Scientist: The target is a bacterial DinB family protein, with this sequence: MAKNYRNGAIGALMDEYERAASELKILLDKILPEDFVKIVDPDTKDEDCRSVQTIMNHVVRAGYGYSNYIRKEFGIDANAPVFQINNTPEAISHFERMLEYTVRTLEGKWEMTDEEITNIKIVTRWGTTLDMETLLEHAIVHILRHRRQIEKFLIKLGRM

The starting minibinder is: MKKLTLEEYKEKFVIPAEDGGRPTLIRYKDFVEMGYNAEQIAHLLRIKIEALLEVAEKWNDDDE

Predicted complex (target, then binder):
């Protein structure tokens, strides 16, 4: 497949975010409807991670949150949509909408210099200070970590 | 460019902290300064993300 690369640090990170997201969507597309809602880890202390459904609800909401940190730094309207995820098609649809929201957030910023990136200091709600490069890396790692969690659930269900 | 394994990447681009703290990871600008092109940087960035995932799994990091 011919690959058109975005230029710059932010562009390269968005390209990687899209690549990692594509892999998660492929995994989701293979999940049976009954498995999507099944409570696989009822004893977890993390209420957001009891099922594929709650994991995906968390993943999409977190993704909007990362974009909203950036939007606030640039004075852009930071209003995430209200939604519910009841099945795999809705999860994929809302995940794609979150990625589109992220692309719109980063429009015109692909080639930001390292000085411009590091001059933006984002203090997250969990107390870590990030710049735009490290925030976007965190966002990509976040979906990969939860992809691994979903894969573990599928193994427990005998699907993998 | 030959594809690097995660271990080869860590040997080449990850700078361990002297006191055992968090390692220093190379930024995008550093890859550009080393002369890598866009395709090479996309490949290296993917491996950088894998290295970050490995470290994040060892931390009690609640970002939700």
């Amino acid at each position: 497949m011919a690959k058109n690369y975005r230029n710059g640090a932010i562009g390269a990170l968005m390209d990687e975010y899209e690549r990692a997201a594509s892999e998660l969507k492929i995994l989701l597309d293979k999940i049976l409807p009954e498995d999507f809602v099944k409570i696989v880890d009822p004893d977890t202390k993390d209420e957001d991670c009891r099922s594929v459904q709650t994991i995906m609800n968390h993943v999409v909401r977190a993704g909007y949150g990362y974009s909203n940190y950036i939007r606030k730094e640039f004075g852009i309207d930071a209003n995430a949509p209200v939604f519910q995820i009841n099945n795999t098609p809705e999860a994929i649809s809302h995940f794609e909408r979150m990625l589109e929201y992220t692309v719109r957030t980063l429009e015109g910023k692909w080639e930001m210099t390292d000085e411009e990136i590091t001059n933006i200091k984002i203090v997250t709600r969990w107390g870590t200070t990030l710049d735009m490069e490290t925030l976007l890396e965190h966002a990509i790692v976040h979906i990969l970590r939860h992809r691994r969690q979903i894969e573990k659930f599928l193994i427990k269900l005998g699907r993998m | 460019m030959k594809k690097l394994t995660l271990e080869e990447y860590k040997e080449k681009f990850v700078i361990p902290a002297e006191d055992g703290g968090r390692p220093t990871l190379i930024r995008y600008k550093d890859f550009v300064e080393m002369g890598y092109n866009a395709e090479q940087i996309a490949h290296l960035l993917r491996i950088k993300i894998e290295a970050l995932l490995e470290v994040a799994e060892k931390w009690n990091d609640d970002d939700e």

Colleague: None of these binders has been made or assayed, so all structures and binding effects are predictions.

Scientist: What does E39D do? The binder's E39, in helix 3, rests against the target's Y5.

Colleague: It is predicted to leave binding about the same, so we keep the starting design. The shorter aspartate hydrogen-bonds to Y5, apparently an even trade for the packing.

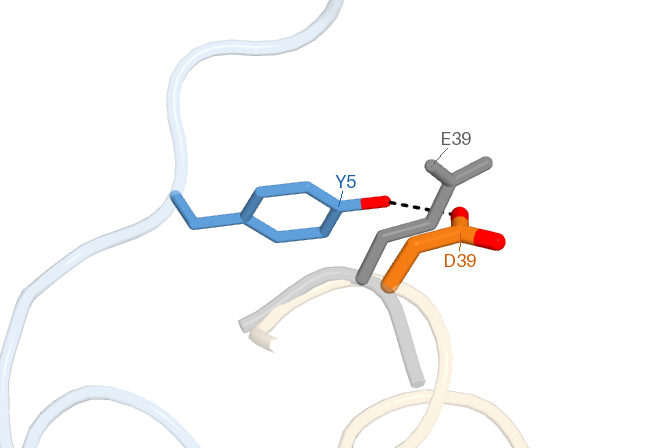
E39D beside target Y5, with the old side chain gray, the new one orange and target residues blue. These views use one predicted model apiece and draw its polar contacts as dashes; the description keeps to bonds found in a majority of the models.

Scientist: And E39D+K48Y? Besides the contact with Y5, that involves the binder's K48, which forms salt bridges from helix 3 to the target's E133 and E137.

Colleague: This mutant is predicted to bind worse and is dropped. D39 again bonds to Y5, while Y48 lies against E137 without either salt bridge. Since E39D alone is neutral, the likely cost is removing a positive charge from an acidic patch.

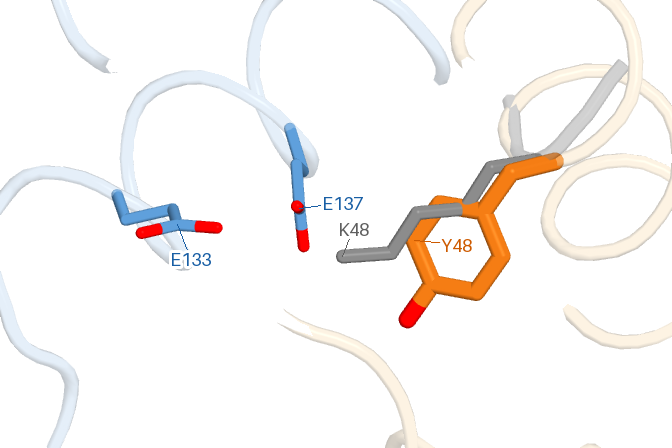
K48Y with target E133 and E137.

Scientist: What about I47L? That helix 3 isoleucine has no lasting contact with the target.

Colleague: It is predicted to strengthen binding, and this becomes the best design so far. Leucine makes no lasting contact either, so the contacts don't explain the gain. Leucine generally suits helices better than isoleucine, which might help.

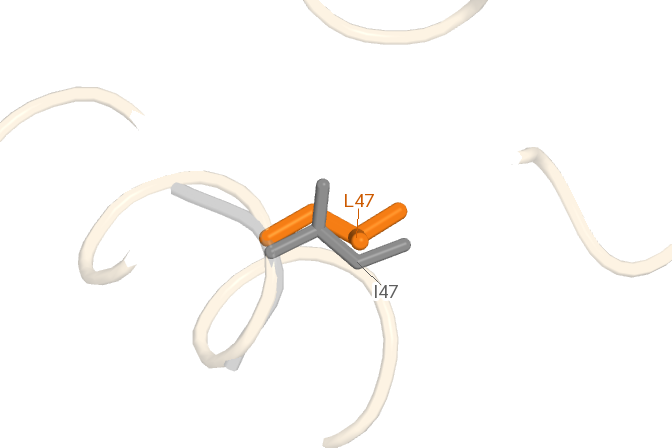
I47L, with no target residue close enough to draw.

Scientist: Keeping L47, suppose we add R46E+K48Y. The binder's R46, in helix 3, touches the target's E16 and the like-charged R19, while K48 bridges to E133 and E137.

Colleague: The pair is predicted to weaken binding, so neither stays. E46 gains a salt bridge to R19 but sits near the negative E16, and Y48 again loses both bridges. The lysine is a plausible cause, though the effect of R46E isn't isolated.

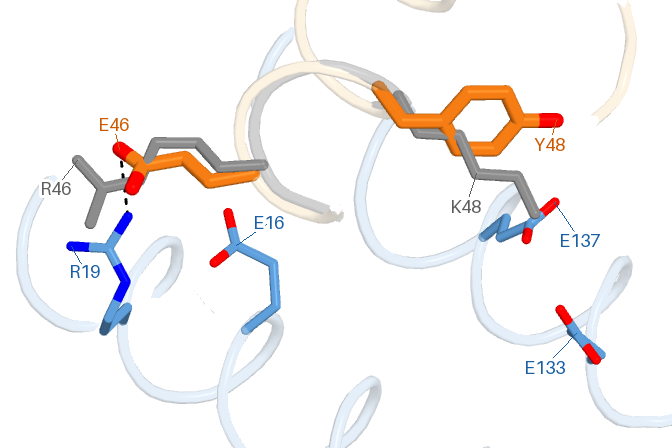
R46E+K48Y with target E16, R19, E133 and E137.

Scientist: How does D62P fare? D62, in the binder's tail, only grazes the target's H58.

Colleague: Predicted binding is essentially unchanged, and D62 stays. Proline has no persistent target contact, and there seems to be little to lose here.

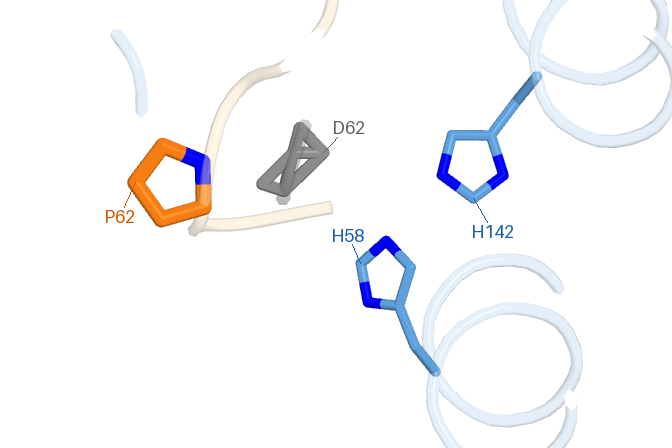
D62P near target H58 and H142.

Scientist: Does R46L matter? It takes away the arginine lying against the target's E16 and R19.

Colleague: It is predicted to be tolerated, without a gain, so we keep R46. Leucine touches R19 with no charge repulsion but loses E16, and those effects may cancel.

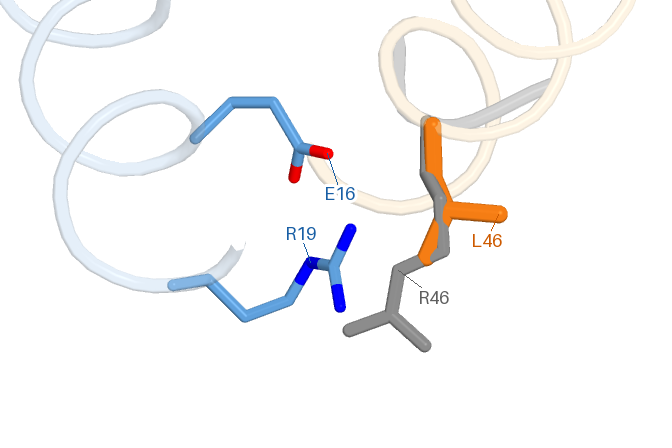
R46L with target E16 and R19.

Scientist: Then Y28R+R46K? The binder's Y28, in helix 2, covers the target's G8, A9 and A12, and its backbone hydrogen-bonds to E133. R46 is still beside E16 and R19.

Colleague: That mutant is predicted to bind far worse and is set aside. R28 keeps A9 and the backbone bond and bridges to the target's D114, but loses G8 and A12. K46 bridges to E16. Elsewhere, the binder's R22 loses its salt bridge to the target's E137. A charged side chain may cover that small nonpolar patch poorly, but the two substitutions aren't separated.

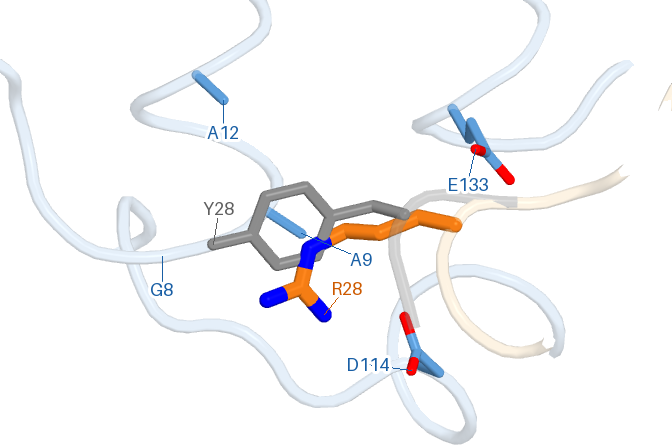
Y28R with target G8, A9, A12, D114 and E133.

Scientist: What does E39D do with L47 present? E39 still leans on the target's Y5.

Colleague: Again, no real change in binding is predicted, and E39 remains. Aspartate both touches Y5 and hydrogen-bonds to it, but that bond may merely replace one to water.

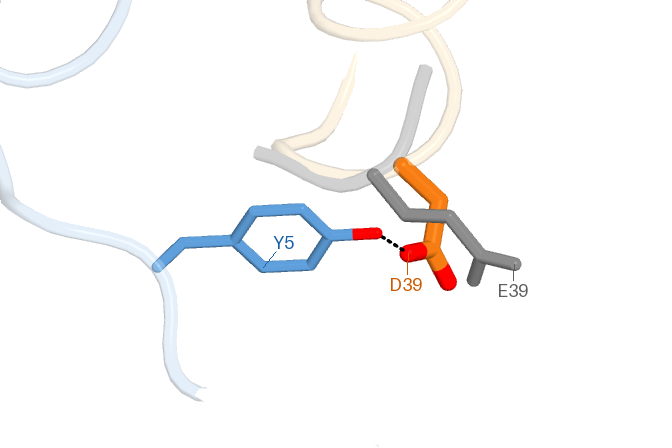
E39D with target Y5.

Scientist: And W59F? The binder's W59, in helix 3, sits against the target's H138 and V141.

Colleague: This substitution is predicted to be advantageous, and it joins I47L in the best design so far. F59 itself has no steady target contact. In the binder's tail, however, D63 gains a hydrogen bond to the target's H146, and the backbone of E64 gains one to Y66, while R22 loses its contacts with the target's T134 and E137. The smaller ring may let the tail settle differently.

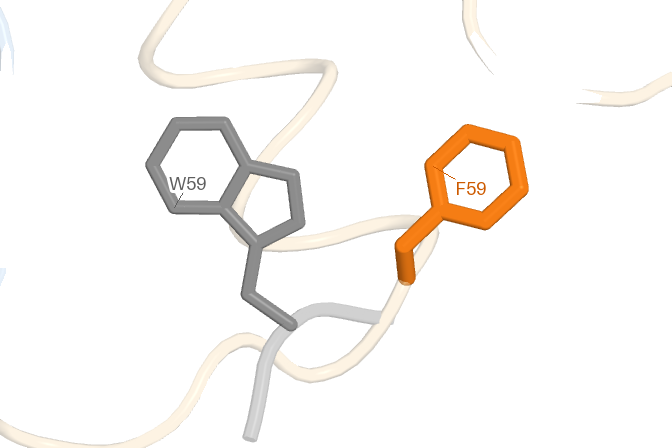
W59F, with the old binder laid onto the new pose and no target residue close enough to draw.

Scientist: From there, what about Y28I, replacing the ring over the target's G8, A9 and A12?

Colleague: It is predicted to bind about equally well, so Y28 stays. Isoleucine contacts the target's A9, L13 and E133 and keeps the backbone bond to E133. That suggests nonpolar packing can serve without an aromatic ring.

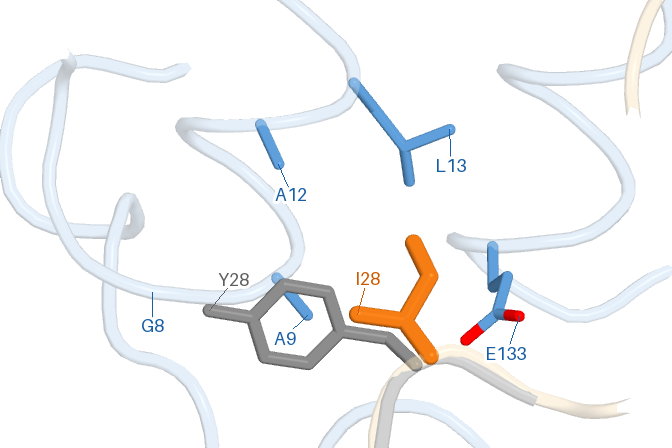
Y28I with target G8, A9, A12, L13 and E133.

Scientist: The binder's E57, in helix 3, forms a salt bridge with the target's R148. What happens with E57F?

Colleague: Predicted binding holds level, and the substitution isn't adopted. Phenylalanine lies against the target's R145 and R148, while the binder's L53 loses some packing and D63 changes partners. Aromatic rings pair well with arginine, which may make up for the bridge.

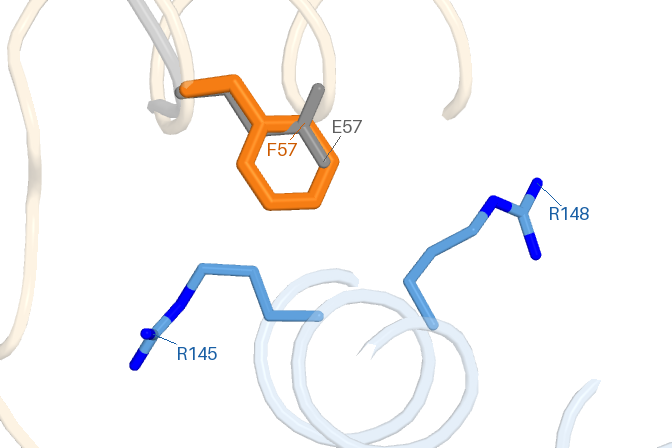
E57F with target R145 and R148.

Scientist: And E57Y, giving up the same bridge to R148?

Colleague: Tyrosine is also predicted to be tolerated, with no advantage, so E57 remains. It meets the same two target arginines, and its hydroxyl seems to add nothing.

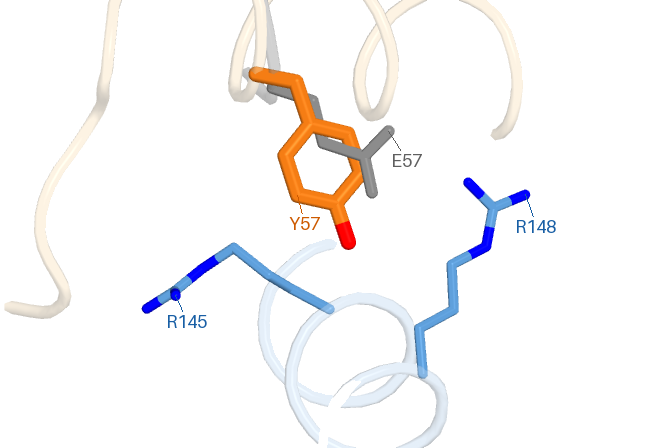
E57Y with target R145 and R148.

Scientist: What of A38V+E57W? The binder's A38, in helix 3, touches the target's Y5, and E57 pairs with R148.

Colleague: Together they are predicted to make little difference to binding, and neither is kept. V38 still touches Y5, while W57 just brushes the target's R145. The bridge from position 57 looks dispensable.

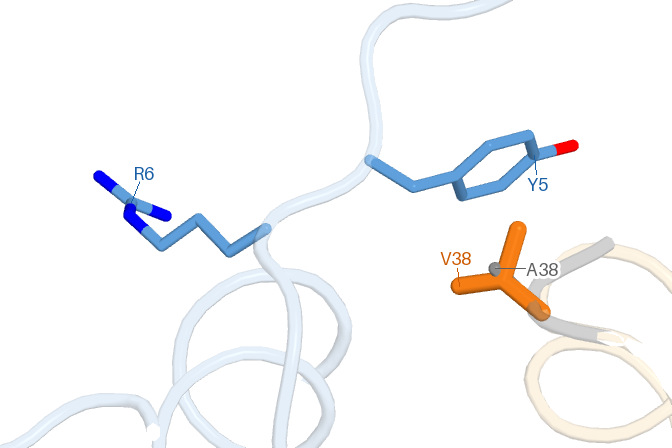
A38V with target Y5 and R6.

Scientist: Y28F removes the hydroxyl from the ring covering the target's G8, A9 and A12. What follows?

Colleague: Binding is predicted to stay much the same, so we retain tyrosine. Phenylalanine preserves those contacts and the backbone bond to E133, suggesting that the hydroxyl contributes little.

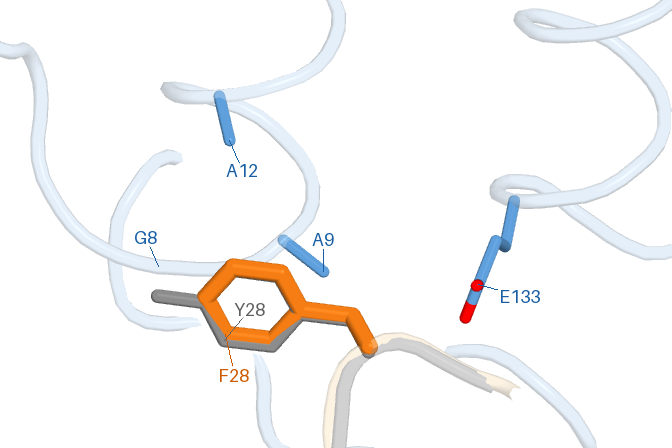
Y28F with target G8, A9, A12 and E133.

Scientist: How about I49W? The binder's I49, in helix 3, contacts the target's E137 and I140.

Colleague: It is predicted to be neutral and isn't carried forward. Tryptophan keeps those partners, reaches the target's L13, E16, V141 and L144, and hydrogen-bonds to E16. But the binder's A42 loses Y5, and its L45 loses A12 and L13. The large ring may gain its contacts at its neighbours' expense.

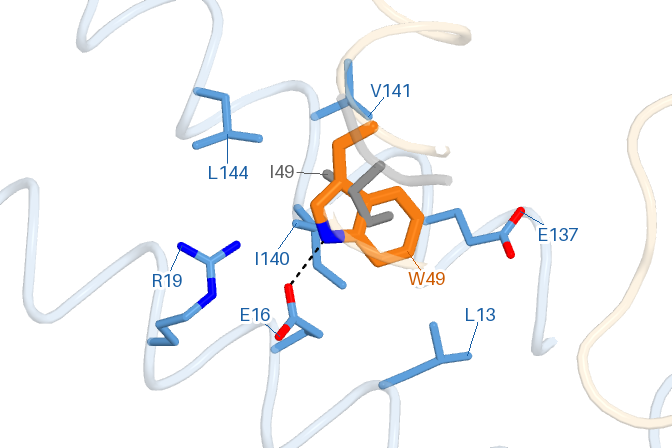
I49W with target L13, E16, R19, E137, I140, V141 and L144.

Scientist: And I49A+D62P? I49 lies against E137 and I140, and the backbone of D62 now hydrogen-bonds to the target's R145.

Colleague: This mutant is predicted to bind better and becomes the best design so far. A49 only skims the target's I140, V141 and L144, as P62 does W126 and R145. The binder's E50 takes over from E57 in bridging to R148, and its L52 gains contact with V141. Less bulk may let the helix reseat, and proline may stiffen the tail. D62P alone is neutral in an earlier design, but its contacts differ there, so neither substitution gets sole credit.

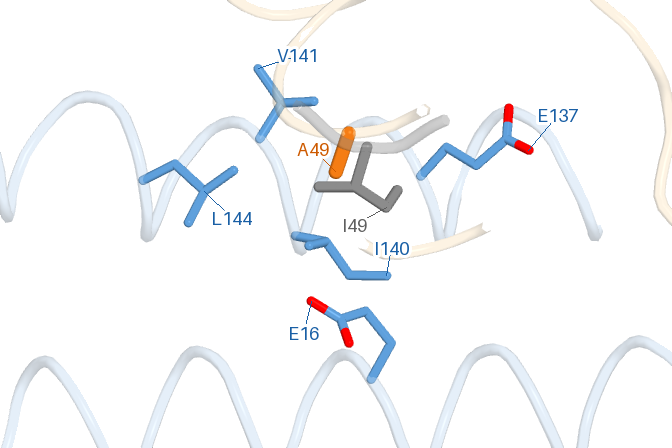
I49A with target E16, E137, I140, V141 and L144.

Scientist: On that design, what does Y28E+E64K do? Y28 covers the target's G8, A9 and A12. The binder's terminal E64 bridges to the target's R125, touches W126 and makes backbone bonds to Y66 and H138.

Colleague: The pair is predicted to be very damaging and is discarded. E28 loses G8 and puts a charge against the two alanines. K64 keeps W126 and the backbone bonds, but faces R125 with a like charge. Either mismatch could be responsible, or both.

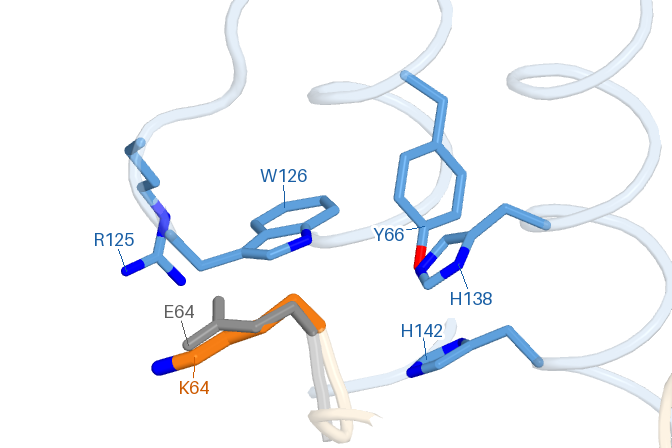
E64K with target Y66, R125, W126, H138 and H142.

Scientist: What if A38L enlarges the alanine next to the target's Y5?

Colleague: No appreciable change in binding is predicted, so A38 stays. Leucine still contacts just Y5, and extra bulk there seems to buy nothing.

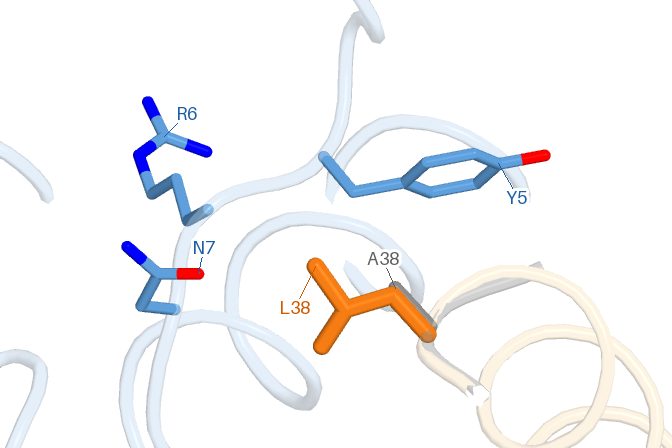
A38L with target Y5, R6 and N7.

Scientist: And K2R+E50L? K2, in the binder's opening loop, has no stable target contact. E50, in helix 3, touches the target's L144 and bridges to R148.

Colleague: The pair is predicted to be tolerated but no better, and isn't kept. R2 likewise finds no stable partner, and L50 hardly reaches L144. The binder's E57 resumes its bridge to R148, which may compensate.

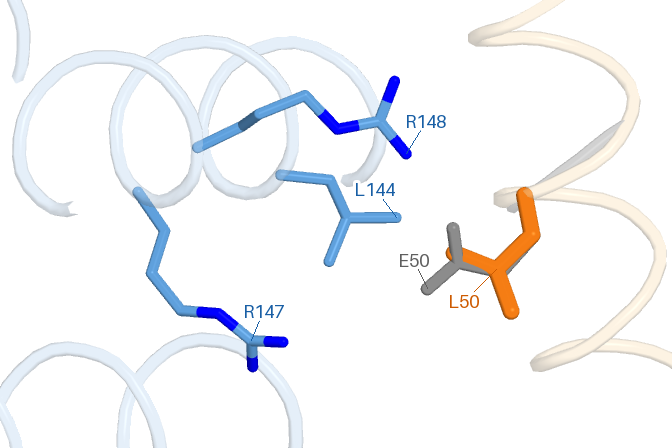
E50L with target L144, R147 and R148.

Scientist: Which design comes out best overall?

Colleague: The one carrying I47L+I49A+W59F+D62P. It is predicted to bind far better than the start, with a confidently modelled interface. Its sequence is: MKKLTLEEYKEKFVIPAEDGGRPTLIRYKDFVEMGYNAEQIAHLLRLKAEALLEVAEKFNDPDE

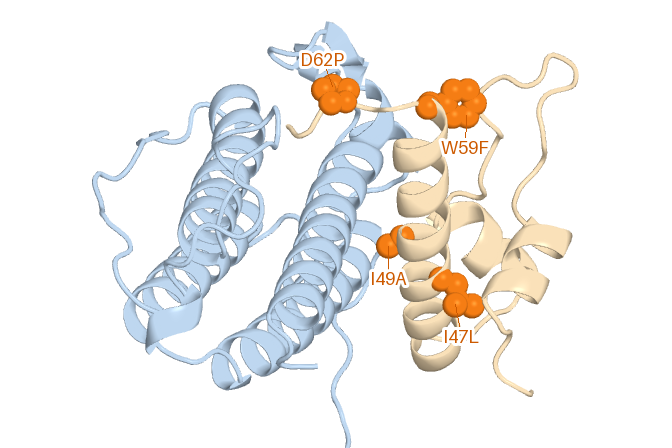
The final complex, with the target pale blue, the binder pale orange and the side chains of I47L+I49A+W59F+D62P as orange spheres.

Scientist: So what does this target want from a binder?

Colleague: The predictions favor positive side chains facing its acidic patch: binder R27 pairs with target D114, D131 and E133, and binder K48 with E133 and E137. Its arginines are met by acids, with binder E50 at R148, D63 at R145 and E64 at R125. D63 also hydrogen-bonds to the target's H58, H142 and H146.

They also favor a largely nonpolar residue at binder position 28, where tyrosine, phenylalanine and isoleucine all serve. The binder's L45, L52 and L53 supply packing along the target's helices. Around them, the preferred design has leucine at 47, phenylalanine over tryptophan at 59, and alanine at 49 together with proline at 62. Extra bulk at 38, 49 or 57 brings no predicted gain.

Avoid trading K48 for tyrosine, and be wary of a charge at 28 or a positive one at 64. Mutants with those charges are predicted to bind far worse, although each carries two substitutions.